Side-chain substitutions in a minibinder against a CobQ/CobB/MinD/ParA domain protein

The target is a CobQ/CobB/MinD/ParA nucleotide binding domain-containing protein, possibly just one domain of it. The site covers its first strand, the glycine-rich loop and helix that follow, and stretches toward its C-terminus.

Target sequence: MIVSVASGKGGTGKTLVATSLALAVSERASVQILDCDVEEPNANLFLRASIERTEPVYVPTPRIDADRCNHCGRCAEVCAYHAIASLPSKVIVFPELCHGCGACSYLCPESAIVEANRQVGVVEVGYRGNLELVQGRLNTGEPMPTPVIRKTKMCIYGQTDNHRDVIIDVAPGTSCPVVEAVN

Starting 92-residue minibinder: MTDEERREIMKDAIKELFRSFLKAMDEGKLTAEYIAENLPIAPKPLDDEKFPDPDDYPYYNVLYFNEEDLKLPPEELDKKVREVIEKIIDNL

Every structure and binding effect here is computed, not measured. The parent sequence is the best design so far, and it changes only when a variant beats it. Residues belong to the binder unless labelled as the target's.

1. For the I9A/Y60P variant, predicted affinity falls relative to the parent sequence. In the parent, I9 on helix 1 rests against target V25 and R28, and Y60 on strand 2 against target V179. The variant cannot be placed reliably, so lost hydrophobic contact is only a plausible explanation.

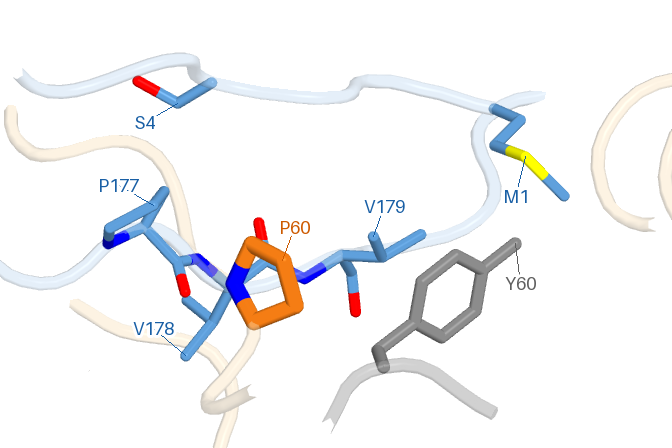
Y60P overlaid on the parent's pose near target P177, V178 and V179, with the old side chain gray, the new one orange and target residues blue. Only one of the repeated predictions is pictured each time, with dashes for its possible hydrogen bonds; only those that persist from model to model count as bonds in the text.

2. The L17D/Y60Q variant is predicted to engage the target far less strongly than the parent sequence. L17 on helix 1 normally meets target L21, while Y60 meets target V179. No dependable pose emerges, but both substitutions put polar groups at greasy contacts, and burying aspartate's charge would probably be costly.

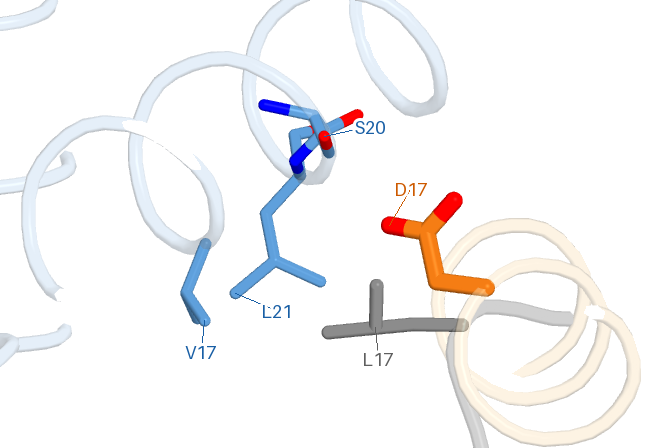
L17D overlaid on the parent's pose, beside target V17, S20 and L21.

3. Built from the parent sequence, R7L/I9V is the weaker predicted binder. Leucine at position 7 in helix 1 keeps arginine's contact with target M1. The shorter V9 still reaches target R28 but loses target V25, and the binder shifts. That lost packing may matter, though neither substitution is tested alone.

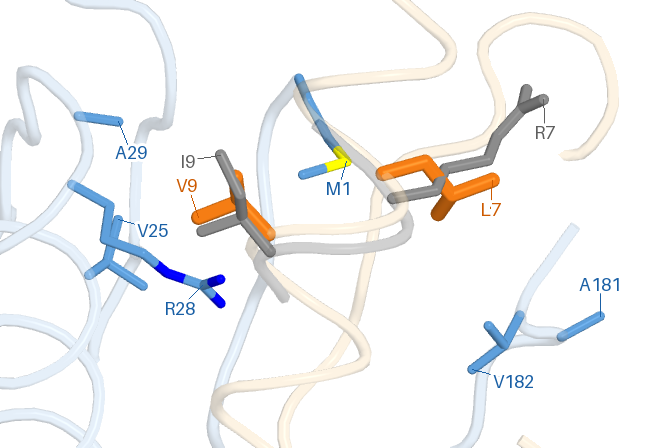
I9V and R7L with target M1, V25, R28 and A29.

4. With N38H/I41Y, computed affinity stays about level. N38 on helix 2 hydrogen-bonds to target T12, whereas histidine only grazes target G13. On strand 1, position 41 trades target V17 for target A6 as the pose moves, which may offset the lost bond.

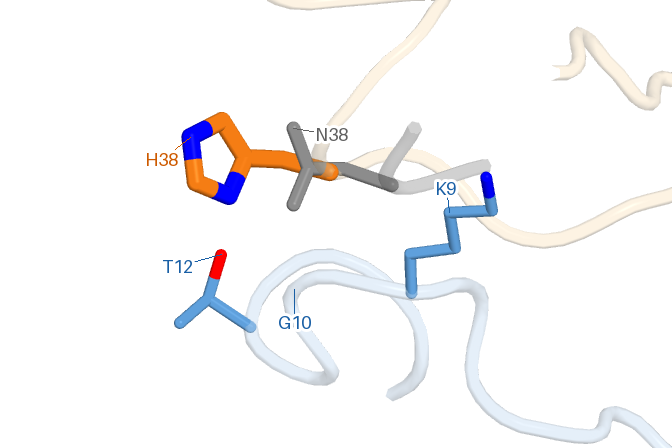
N38H beside target K9, G10 and T12.

5. The P40A/A42E variant is modelled to bind about as strongly as the parent sequence. On strand 1, alanine keeps only a trace of proline's contact with target S7 and G8, and position 42 goes from brushing target S4 to brushing target G8. In the shifted pose, R6 gains target H163 and I41 gains target A6, perhaps compensating.

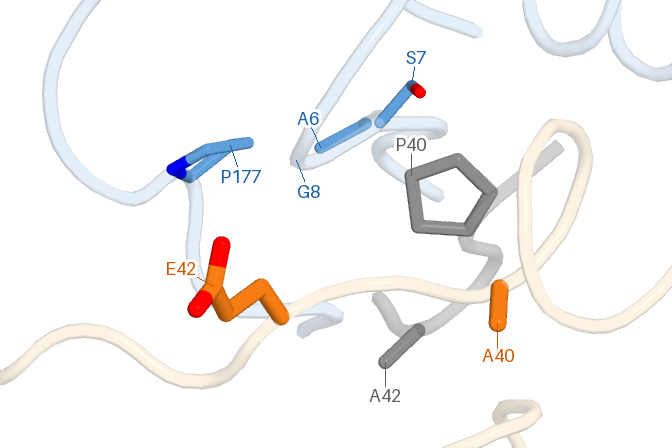
P40A and A42E with target A6, S7, G8 and P177.

6. L39T/P43Y gives a predicted binder neither clearly stronger nor weaker than the parent sequence. L39 on strand 1 lies against target G13 and V17, while the smaller, polar threonine merely skims target A6 and V17. Position 43 moves from target V178 to target V3 as the binder resettles, so loss and gain may cancel.

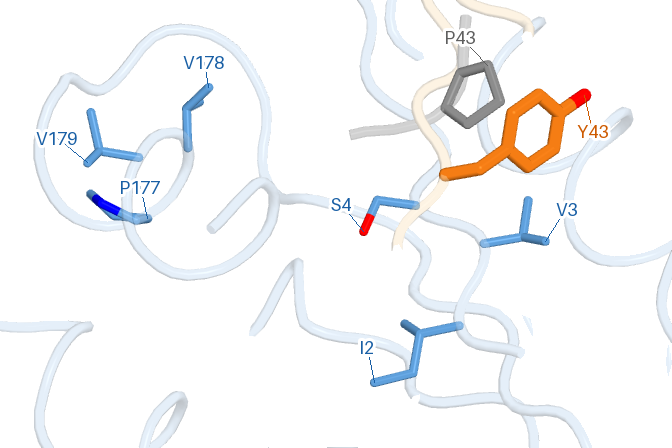
P43Y among target I2, V3, S4 and V178.

7. For F21E/Y34L, predicted affinity falls sharply. In the parent sequence, F21 on helix 1 and Y34 on helix 2 only brush target V17 and T12, respectively, and the variant has no trustworthy pose. Such light contacts don't explain the drop; the rings may also support the binder's own fold.

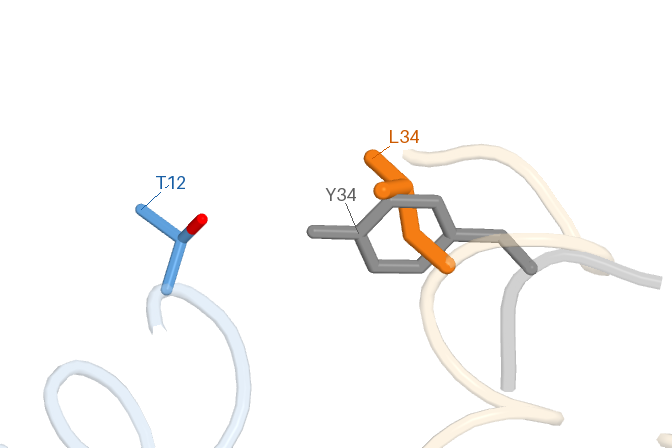
Y34L beside target T12.

8. The I9L/A13E variant is expected to hold the target far less strongly than the parent sequence. I9 normally contacts target V25 and R28, and A13, one helical turn along, just reaches target L21, A24 and V25. The variant's placement is uncertain. Glutamate probably suits that nonpolar patch poorly, though leucine's different branching could contribute.

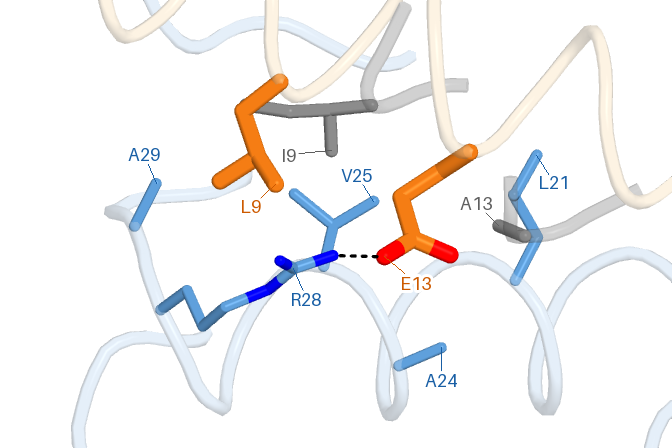
I9L and A13E with target L21, A24, V25 and R28.

9. Made from the parent sequence, N38M/L46I is predicted to be a comparable binder. Methionine exchanges the hydrogen bond to target T12 for packing against target G13, and loop residue 46 loses target Y157. The pose moves, stripping contacts from L39, P40 and I41 while L17 gains target V17. These changes don't explain the level result.

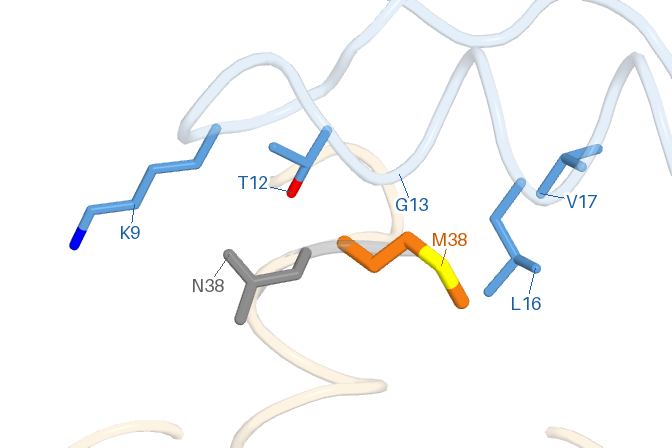
N38M near target T12, G13 and V17.

10. With K44G/Y60P, modelled affinity holds roughly steady. K44 on strand 1 touches target C176 and forms a backbone hydrogen bond with target V178; G44 bonds to target I2 instead. Position 60 loses target V179, but P40 in the repositioned binder gains a backbone bond to target A6. Pairing with the target's first strand may make up the difference.

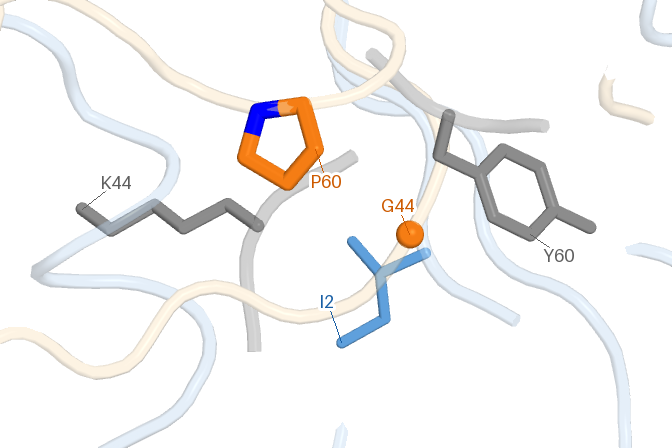
K44G and Y60P with target I2, the parent overlaid on the variant's pose.

11. The P43I/F51Y variant is predicted to engage the target more strongly than the parent sequence. Position 43 leaves target V178 for target M1 and V3, while loop position 51 has no steady contact before or after. The shifted pose brings D3 and R6 onto target H163, although D12 loses its salt bridge to target R28. Isoleucine suits strands and restores the backbone NH that proline lacks, a plausible explanation, but P43I is not tested alone. Both substitutions carry forward.

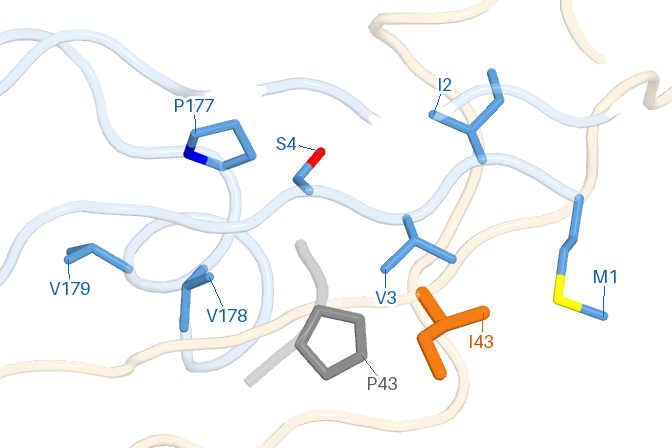
P43I among target M1, I2, V3 and V178.

12. Built from the new parent sequence, M10A/L17V is about its equal in predicted binding. M10 on helix 1 fits among target M1, V25, D165 and I167, whereas alanine makes only glancing contacts. Position 17 switches from target V17 to target L21. I14 picks up target M1 and V25, possibly covering for the missing methionine.

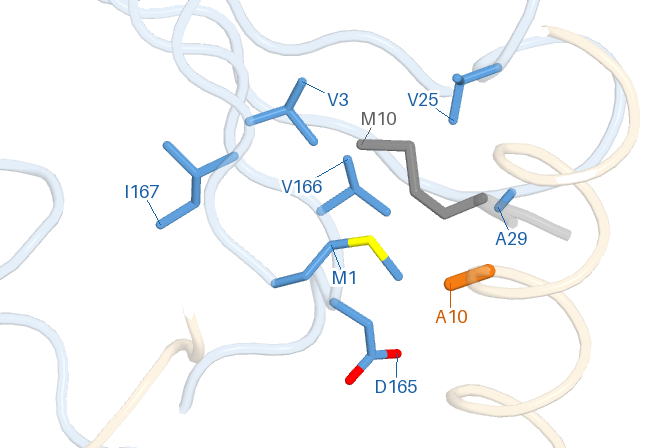
M10A with target M1, V25, D165 and I167.

13. For R6K/K44L, computed affinity drops below that of the parent sequence. R6 hydrogen-bonds to the backbone of target H163, lies along target H163 and R164, and pairs with target D165; lysine makes just a salt bridge to target D161. L44 keeps the backbone bond to target I2 but loses the packing. Arginine's broad guanidinium group may fit this loop better, though either substitution could be responsible.

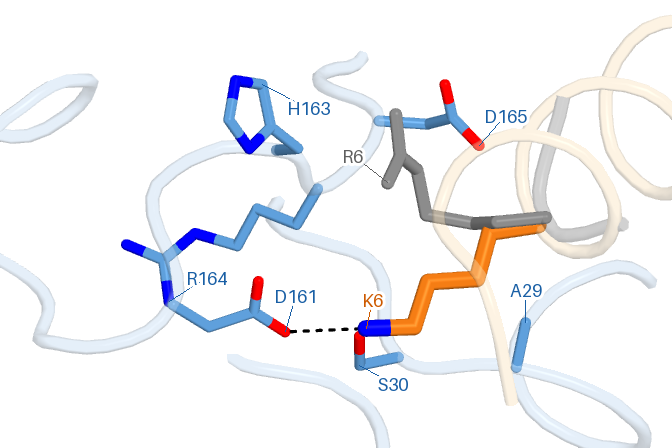
R6K near target D161, H163, R164 and D165.

14. The I41V/Y59W variant is expected to bind about as tightly as the parent sequence. Position 41 swaps target V5 for target V17, and tryptophan gives up the contacts of loop residue Y59 with target P177 and A181. As the pose changes, M10 gains target V3 and L21, which may balance the losses.

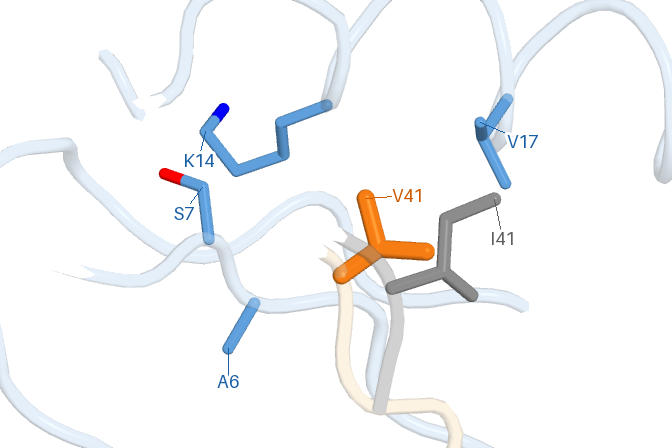
I41V near target A6, K14 and V17, the parent overlaid on the variant's pose.

15. A13Y/I41V makes a far weaker predicted binder than the parent sequence. Alanine only grazes target L21 and V25, while tyrosine presses on target A24 and V25. Position 41 leaves target V5 for target K14 and V17, and I9 in the displaced binder loses target R28. Since I41V is tolerated in trial 14, the likelier cause is a bulky ring wedged between the helices.

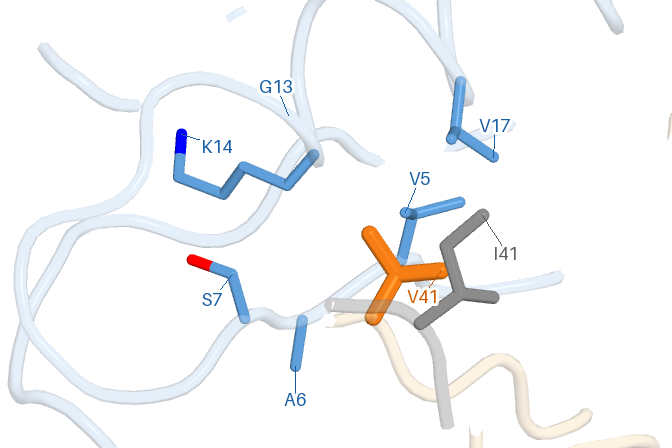
I41V with target V5, K14 and V17, the parent overlaid on the variant's pose.

16. With P40I/V62I, predicted affinity rises above that of the parent sequence. I40 keeps the backbone bond to target A6 and the packing on target A6 and S7, and exchanges target V178 for target G8. On strand 2, the longer I62 settles against target V182, which valine hardly reaches. D12 also regains its salt bridge to target R28. A more regular strand and fuller packing may both help, and both substitutions carry forward.

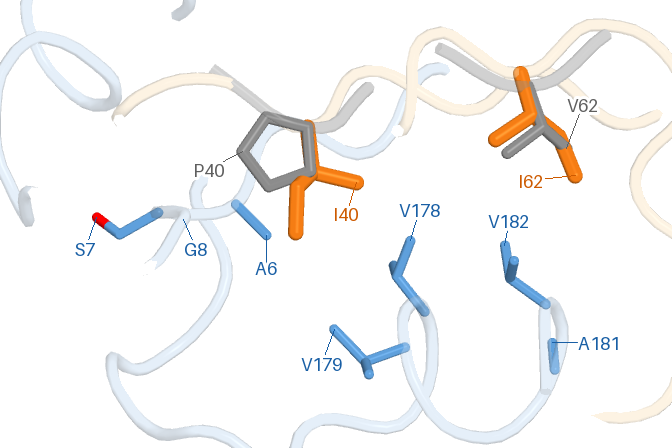
P40I and V62I with target A6, S7, G8 and V182.

17. The I41Q/L46F variant is modelled to engage the target far less strongly than the updated parent sequence. Position 41 leaves target V5 for target V17. F46 loses leucine's contact with target M1 but stays on target I2, adding a backbone bond. The binder shifts, and R6 loses target H163 and R164. Polar glutamine may suit this valine-lined surface poorly, though phenylalanine's bulk could also matter.

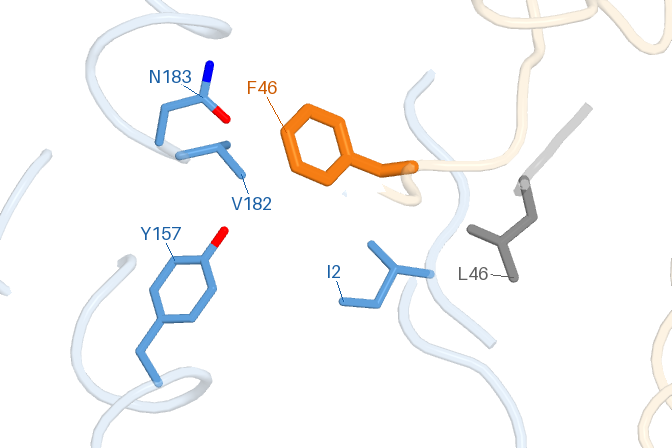
L46F near target I2, Y157 and V182, the parent overlaid on the variant's pose.

The best design overall is the trial 16 variant, carrying P40I, P43I, F51Y and V62I. Its predicted binding is far better than the starting design's, and its interface is modelled with confidence.

Final sequence: MTDEERREIMKDAIKELFRSFLKAMDEGKLTAEYIAENLIIAIKPLDDEKYPDPDDYPYYNILYFNEEDLKLPPEELDKKVREVIEKIIDNL

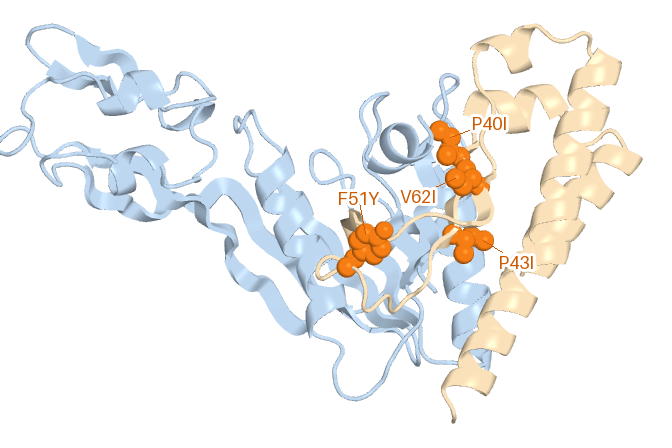
The whole final complex, with the target pale blue, the binder pale orange and side chains that differ from the start as orange spheres.

The predictions favor a binder strand paired with the target's first strand, with backbone bonds from positions 40, 42 and 44 to target A6, S4 and I2. Both improvements include a proline-to-isoleucine substitution here, at 40 or 43, each alongside another change. Hydrophobic side chains at 39, 41 and 62 meet target V17, V5 and V182, while E37 and N38 hydrogen-bond to the target's glycine-rich loop.

On helix 1, the favored pattern is arginine at 6 for target H163 and D165, isoleucine at 9, an acid at 12 for target R28, a small residue at 13, and nonpolar residues at 14, 17 and 21. M10 packs widely but appears replaceable. Bearing in mind that every substitution comes paired with another, the predictions argue against bulk or charge at 13, acids at 17 or 21, shorter side chains at 6 or 9, and glutamine at 41.